The starting design is a nanobody that sits against a DUF3168 domain-containing protein from Cryobacterium, using all three CDR loops and part of its framework. The structures and outcomes described here are computed predictions, plausible but untested by experiment.

Target: MTAREQLVTALTAVIPRTWKLVPYQDNLDTLDRVTLVLKQSTISKAPAAPQGAHIVSYLLTLVTPETDAQKAELALDALVDELLFMLDGITWLTWDTATKVQFSDSNMAYDITVEALTRKAK

Starting nanobody: EVQLQASGGGFVQPGGSLRLSCAASGAISNVLLMGWFRQAPGKEREFVSAITGNRNGAHYYADSVKGRFTISRDNSKNTVYLQMNSLRAEDTATYYCAWRISSYSSGGKFYWGQGTQVTVSS

Predicted structure:
């Protein structure tokens, strides 16, 4: 099981079932629910790590379907707090930064960088 | 600026035990990983153990130390420990602690402590 597959499995287990998880970067149409998109990966070598041990980084984008700017900002603040708490419970995963961004002309989001050491089970 | 202070090294006979400590001070933000590395004279520095910075973090060990060494942390003291049992001559090395710490704008970086000497000899 790849690091991406392990992350998708772990996220599926912790996020609300009412959220949509998009495990690959893709062009998204109009959003109808809270959506978590798994984007971009970077692999770097940990210092003096055993062969095959790497730091893998991913970008998670948490998107609100709310298009009213004030409502979107309030919704995102609450959603990101909840997501970061859930991510902190995944023992092999750490979140690095979380930054508010414009996802599209209509939707706002948070970009959250997460990282893991390789080969961690759920 | 983050500063790491490693301590607890010493001279011990084979089969003995030592406990290393690494205390972090300064501007400590999001801690991603805390680890121990070692370097014997004439050898390359090698990974010993690590623990992730999240709740109930994952524990990692080099094969050469599994079952004999235990990593642990005390968040209230910003300190990571390495309990070393059943020490062998080949464990003789300078032991370094390293923390991977993020700021919300720059991502993760490794900070290194000064080494503490462990000598295992009859």
């Amino acid at each position: 099981m790849t690091a991406r597959e392990q992350l998708v499995t772990a996220l599926t287990a912790v996020i609300p079932r009412t959220w949509k998880l998009v495990p690959y970067q893709d062009n998204l149409d109009t959003l109808d629910r809270v959506t978590l998109v798994l984007k971009q990966s970077t692999i770097s070598k940990a210092p003096a790590a055993p062969q095959g041990a790497h730091i893998v980084s991913y970008l998670l984008t948490l998107v609100t379907p709310e298009t009213d700017a004030q409502k979107a900002e309030l919704a995102l603040d609450a959603l990101v707090d909840e997501l970061l708490f859930m991510l902190d419970g995944i023992t092999w995963l750490t979140w690095d930064t979380a930054t508010k961004v414009q996802f599209s002309d209509s939707n706002m989001a948070y970009d959250i960088t997460v990282e893991a050491l390789t080969r961690k089970a759920k | 600026e983050v500063q790491l202070q490693a301590s607890g090294g010493g001279f011990v006979q084979p089969g003995g035990s030592l406990r290393l400590s690494c205390a972090a001070s300064g501007a400590i933000s999001n801690v991603l990983l805390m680890g121990w590395f070692r370097q014997a004279p004439g050898k390359e520095r090698e990974f010993v153990s690590a623990i992730t910075g999240n709740r109930n973090g994952a524990h990692y060990y080099a094969d050469s130390v599994k079952g004999r060494f235990t990593i642990s942390r005390d968040n209230s003291k910003n300190t990571v420990y390495l309990q070393m049992n059943s020490l062998r001559a080949e464990d003789t090395a300078t032991y370094y602690c390293a923390w991977r710490i993020s700021s919300y704008s720059s991502g993760g970086k490794f900070y290194w402590g000064q080494g503490t000497q462990v000598t295992v000899s009859s």

Residues are numbered sequentially along each chain, not by an antibody scheme. In the binder's CDR2, T52, N54 and A58 hydrogen-bond to the backbone of the target loop running from I90 to L93, while R55 forms a salt bridge with target D88. Binder N30, L32, R100 and S102 meet the target's strands around D96 and E115. Binder F37, F47, F110 and W112 gather around a second target loop, which carries P47, A48 and P50.

The first design combines N54H with S102R and scores far below the start. Binder N54 originally hydrogen-bonds to the backbone of target I90, T91 and L93, and binder S102 to target D96. Both replacements are larger and may not fit these close polar contacts. The model cannot place the variant reliably, and neither mutation can be blamed alone.

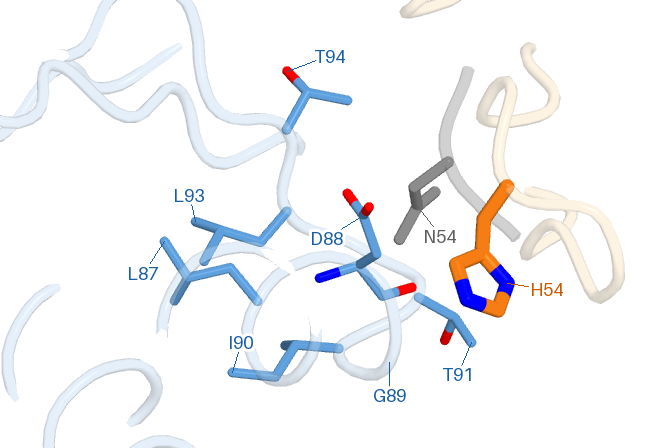
N54H beside target D88, I90, T91 and L93, with the old side chain in gray, the new one in orange and target residues in blue. Each close-up shows one of several predicted models, with close polar atoms joined by dashes; the text goes by what most predictions agree on, which may be fewer bonds.

With N54L and G107F, predicted affinity falls sharply. Leucine is close to asparagine in size, but its side chain cannot hydrogen-bond, and phenylalanine adds a ring where binder G107 only grazes target D96. No dependable binding arrangement emerges, and either change could be responsible.

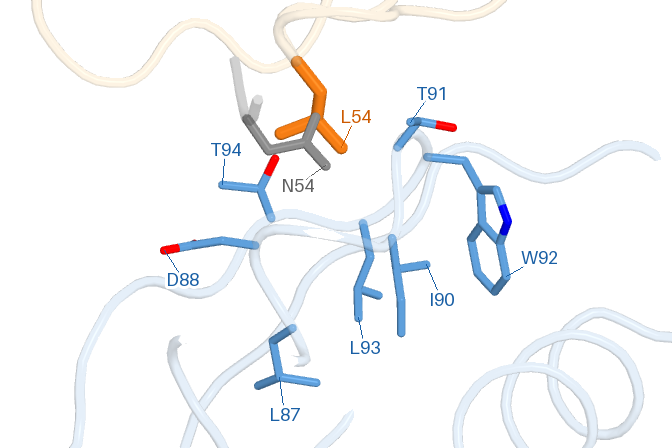
N54L among target D88, I90, T91, L93 and T94.

A58Q is expected to help, and this design becomes the running best. Like the alanine, the glutamine pairs its backbone with that of target T91 and rests against T91 and W92. It also adds a hydrogen bond to T91. The likely benefit is a longer, polar side chain that reaches a partner without disturbing the backbone pairing.

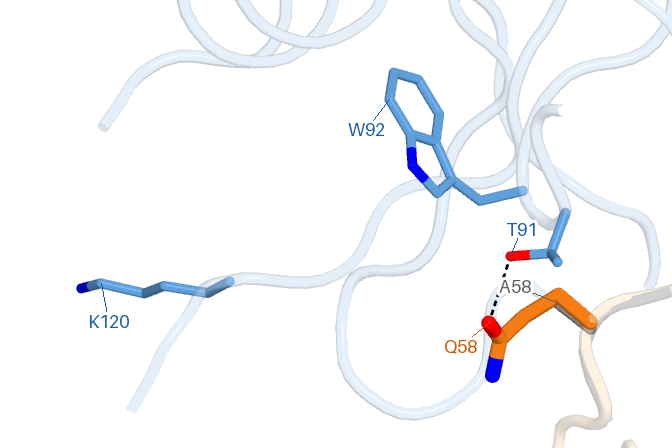
A58Q with target T91, W92 and K120.

N54G, made alone on the running best, is predicted to be strongly deleterious. Glycine removes the amide that bonds to the target loop, along with the side chain's packing against target D88, T91 and T94, and the model finds no convincing complex. Crowding cannot explain this result, which suggests that the asparagine itself contributes, although a more flexible CDR2 may also play a part.

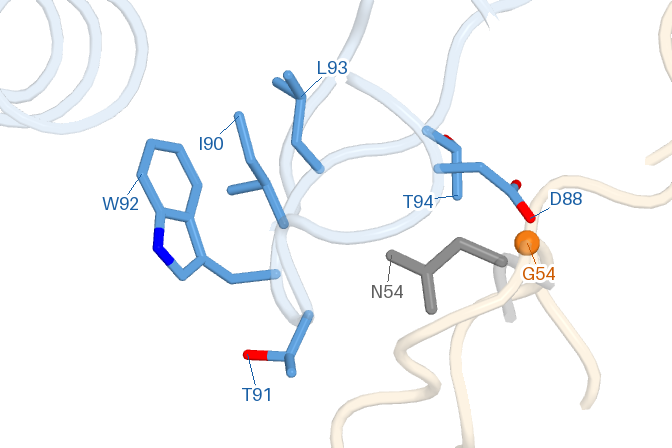
N54G laid onto the earlier design's pose, near target D88, I90, T91 and L93.

A design carrying R55Q and G107L is much less likely to bind, by the model. Binder R55 lies against target F85 and D88, hydrogen-bonding to the backbone of the first and pairing with the charge of the second. Glutamine is shorter and neutral, so it cannot keep the salt bridge. The variant's position is uncertain, and the leucine's share in the loss is unknown.

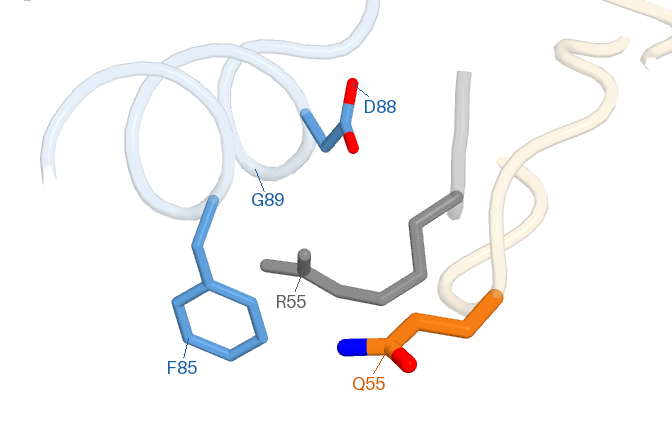
R55Q next to target F85, D88 and G89.

R55N on its own also scores far below the running best. Asparagine can hydrogen-bond, but it has neither the reach nor the charge of arginine, and the model no longer settles on a binding mode. Polarity alone appears insufficient opposite target D88.

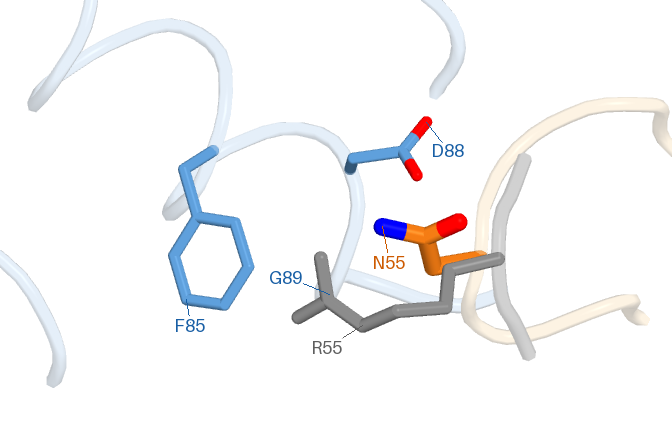
R55N superimposed on the earlier pose, with target F85, D88 and G89.

Together, Q58K and S102K are expected to hurt badly. They replace the binder side chains that hydrogen-bond to target T91 and D96, respectively, and leave no trustworthy interface to inspect. A lysine near an aspartate might look attractive, but a long side chain may overshoot a contact that serine makes at short range. This would also fit the earlier S102R design, though neither isolates position 102.

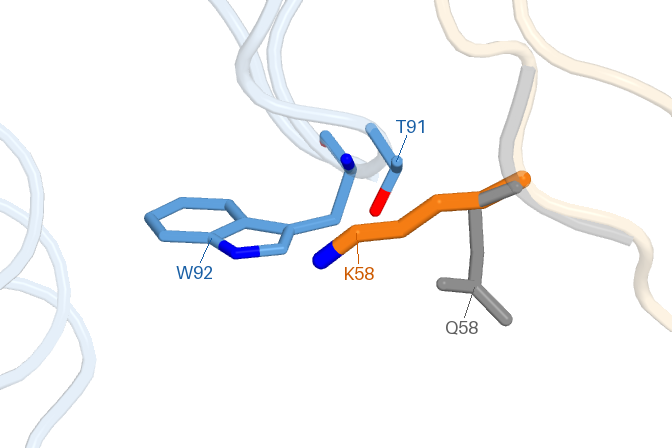
Q58K laid onto the earlier pose, beside target T91 and W92.

Predicted affinity falls steeply with R55I. Isoleucine offers a hydrophobic surface that could in principle meet target F85, but it has no charge for D88, and the variant cannot be placed with confidence. Taken with the amide replacements, this suggests that binder position 55 depends on arginine's length, its charge or both.

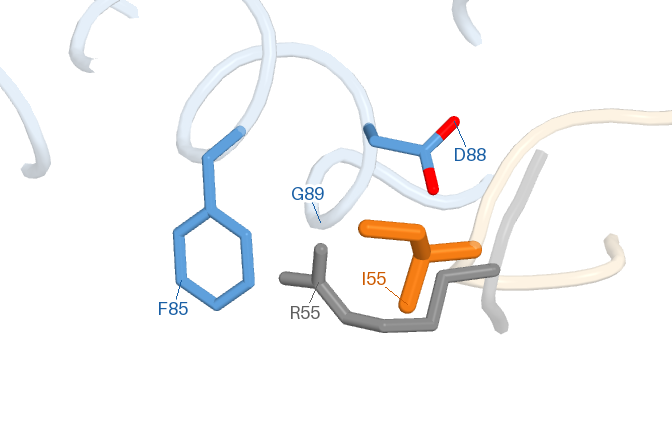
R55I overlaid on the earlier pose, with target F85, D88 and G89.

Y104S is predicted to be neutral and is not carried forward. The binder's tyrosine leans on target T97, whereas serine makes no lasting contact, and the hydrogen bond from the backbone of binder G108 to target D96 disappears too. These contacts apparently add little.

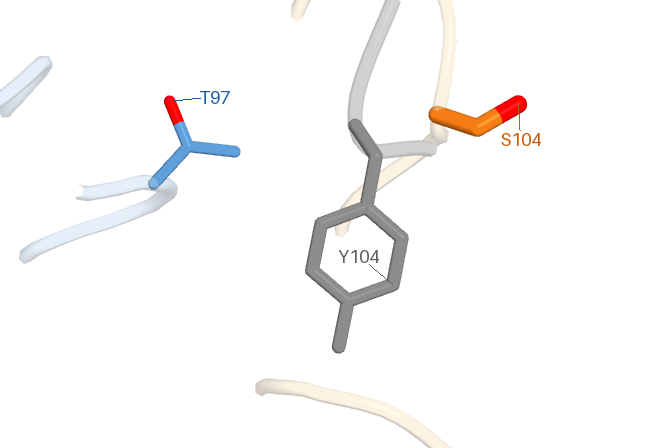
Y104S with target T97.

The pair T52N and Y104L is predicted to be beneficial, and both mutations join A58Q in the running best. Binder N52 still touches target W92, but its hydrogen bond goes to the backbone of W92 where threonine's went to T91. Nearby, binder N54 gives up its contacts with target T91 and T94 and gains bonds to the backbone of L87 and D88. Binder L104 loses the tyrosine's contact with target T97. Since serine at 104 makes little difference, the rearranged CDR2 bonds are a plausible cause, but the two mutations are not tested separately.

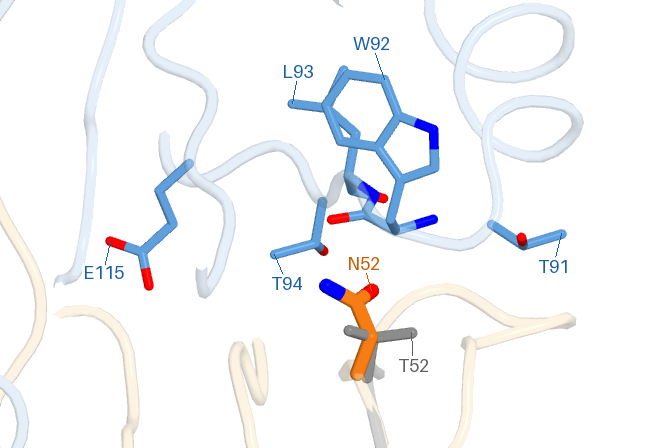
T52N among target T91, W92, L93, T94 and E115.

L33P makes the nanobody far less likely to bind, by the model. The binder's leucine only brushes target L117, so direct contacts do not explain why the predicted complex becomes unreliable. Proline restricts the backbone and removes its amide hydrogen, which may distort the end of CDR1.

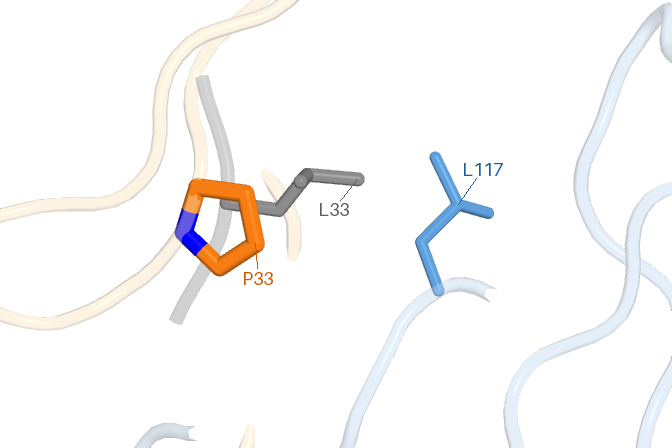
L33P placed on the earlier pose, near target L117.

With G57P, predicted affinity rises, and the mutation is kept in the running best. Both glycine and proline make only glancing contact with target T91, but their neighbors shift. Binder N52 leaves target W92 to bond with the backbone of T91, binder N54 rests against T91 again, and binder Q58 regains a hydrogen bond to it. Binder L32 loses a contact with target T94. Proline probably acts indirectly, holding CDR2 in a shape that suits the target loop.

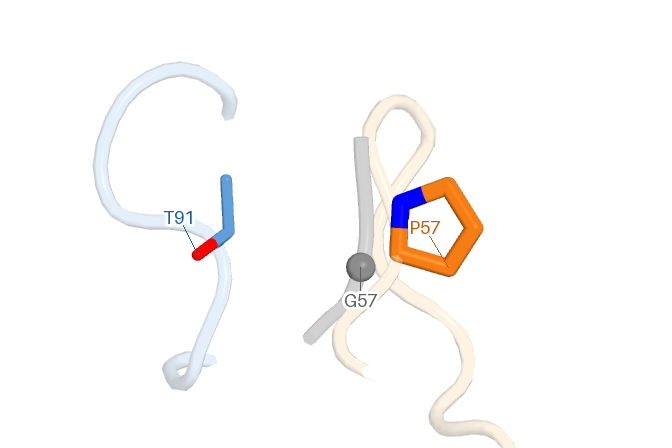
G57P beside target T91.

N54S scores far below the new running best. The binder's asparagine bonds to the backbone of target D88, I90 and L93, while serine only skims D88, L93 and T94. Binder N56 also loses its bond to the D88 backbone, and a new one from binder N30 to the backbone of target W95 does not compensate. A short hydroxyl side chain seems unable to span the backbone groups that the amide links.

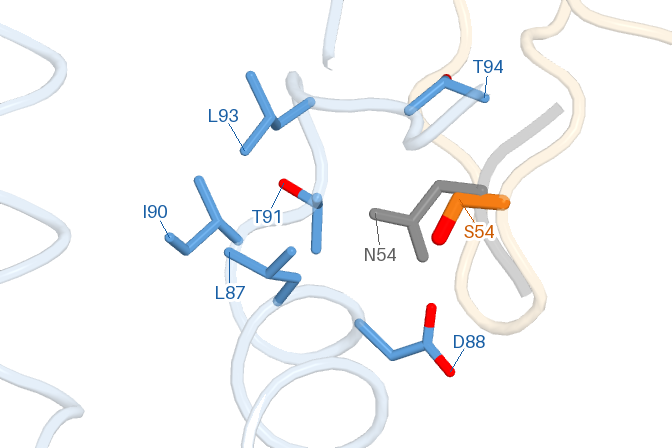
N54S among target D88, I90, T91, L93 and T94.

L32F is expected to hurt, though less severely. The binder's leucine lies against target D96 and E115. Phenylalanine keeps E115, leaves D96 and reaches target I55, T94 and A116, while binder R100 stops packing against E115. The ring touches more of the target, but perhaps at the cost of displacing a useful neighbor.

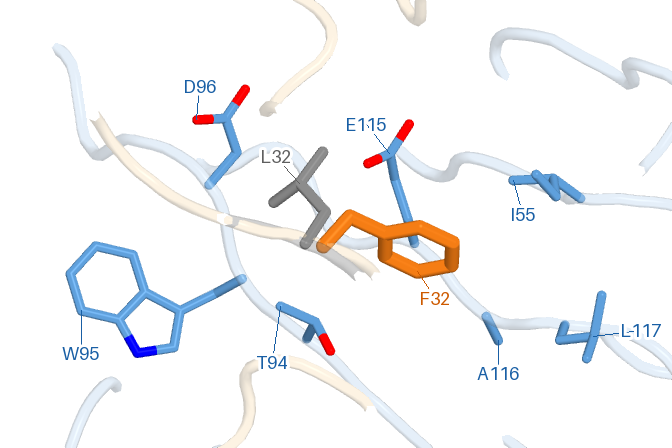
L32F with target I55, T94, D96, E115 and A116.

The mutation Q58I is predicted to be highly deleterious. It removes the side-chain hydrogen bond to target T91, and no well-defined complex remains. That bond is unlikely to be the whole explanation, because the starting alanine also lacks it. Isoleucine branches close to the main chain and may disturb the backbone pairing with T91.

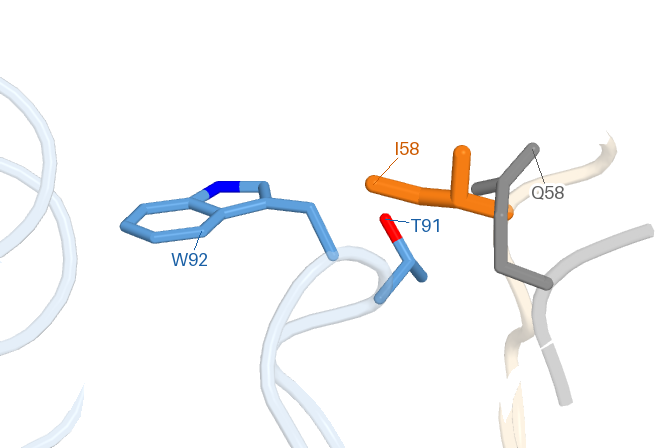
Q58I next to target T91 and W92.

V31N leaves predicted affinity about where it is, and the running best keeps its valine. Either side chain scarcely reaches target T94, so trading a hydrophobic group for a polar one probably changes little at the interface.

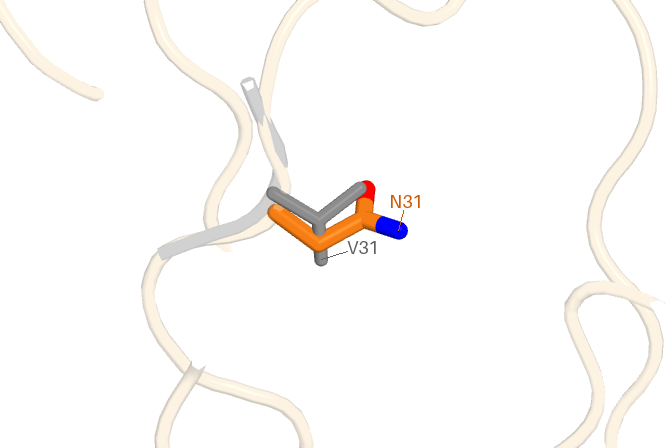
V31N, with no target residue close enough to be drawn.

The best design overall carries T52N, G57P, A58Q and Y104L, and in the predictions it scores far above the start.

Final nanobody: EVQLQASGGGFVQPGGSLRLSCAASGAISNVLLMGWFRQAPGKEREFVSAINGNRNPQHYYADSVKGRFTISRDNSKNTVYLQMNSLRAEDTATYYCAWRISSLSSGGKFYWGQGTQVTVSS

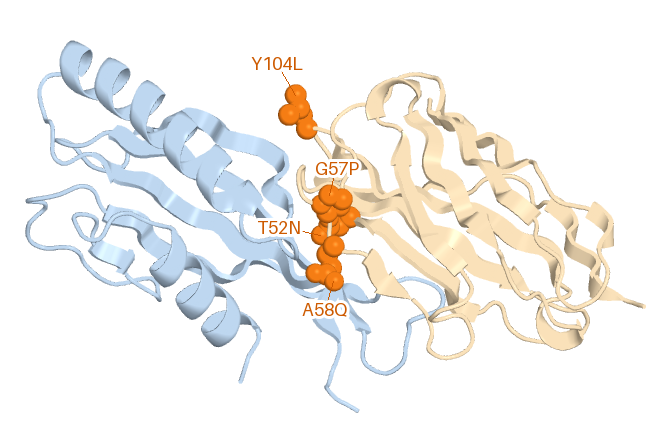
The final complex, with the target in pale blue, the binder in pale orange and the side chains that differ from the start as orange spheres.

The predictions favor a binder whose CDR2 hydrogen-bonds to the target backbone from D88 to L93. That means asparagine at binder position 54, glutamine at 58 to engage target T91, and proline at 57, probably to shape the loop. Asparagine at 52 is favored in combination with leucine at 104. Arginine is preferred at 55, opposite target D88, although the final model shows only packing there and no salt bridge. Elsewhere, the best design keeps leucine at 32, the small polar N30 and S102 at target D96, and R100 paired with target E115. Its aromatic F37, F47, F110 and W112 cover the target's P47 to P50 loop, and its Y60 meets target L117, though none of these aromatics is tested by mutation.

The predictions argue against shrinking binder N54, replacing R55 with a shorter neutral residue, or placing isoleucine at 58, phenylalanine at 32 or proline at 33. Long basic side chains at 102 and bulky ones at 107 are suspect, but appear only alongside other mutations. Binder positions 31 and 104 tolerate the changes tried and look like the safest places to vary.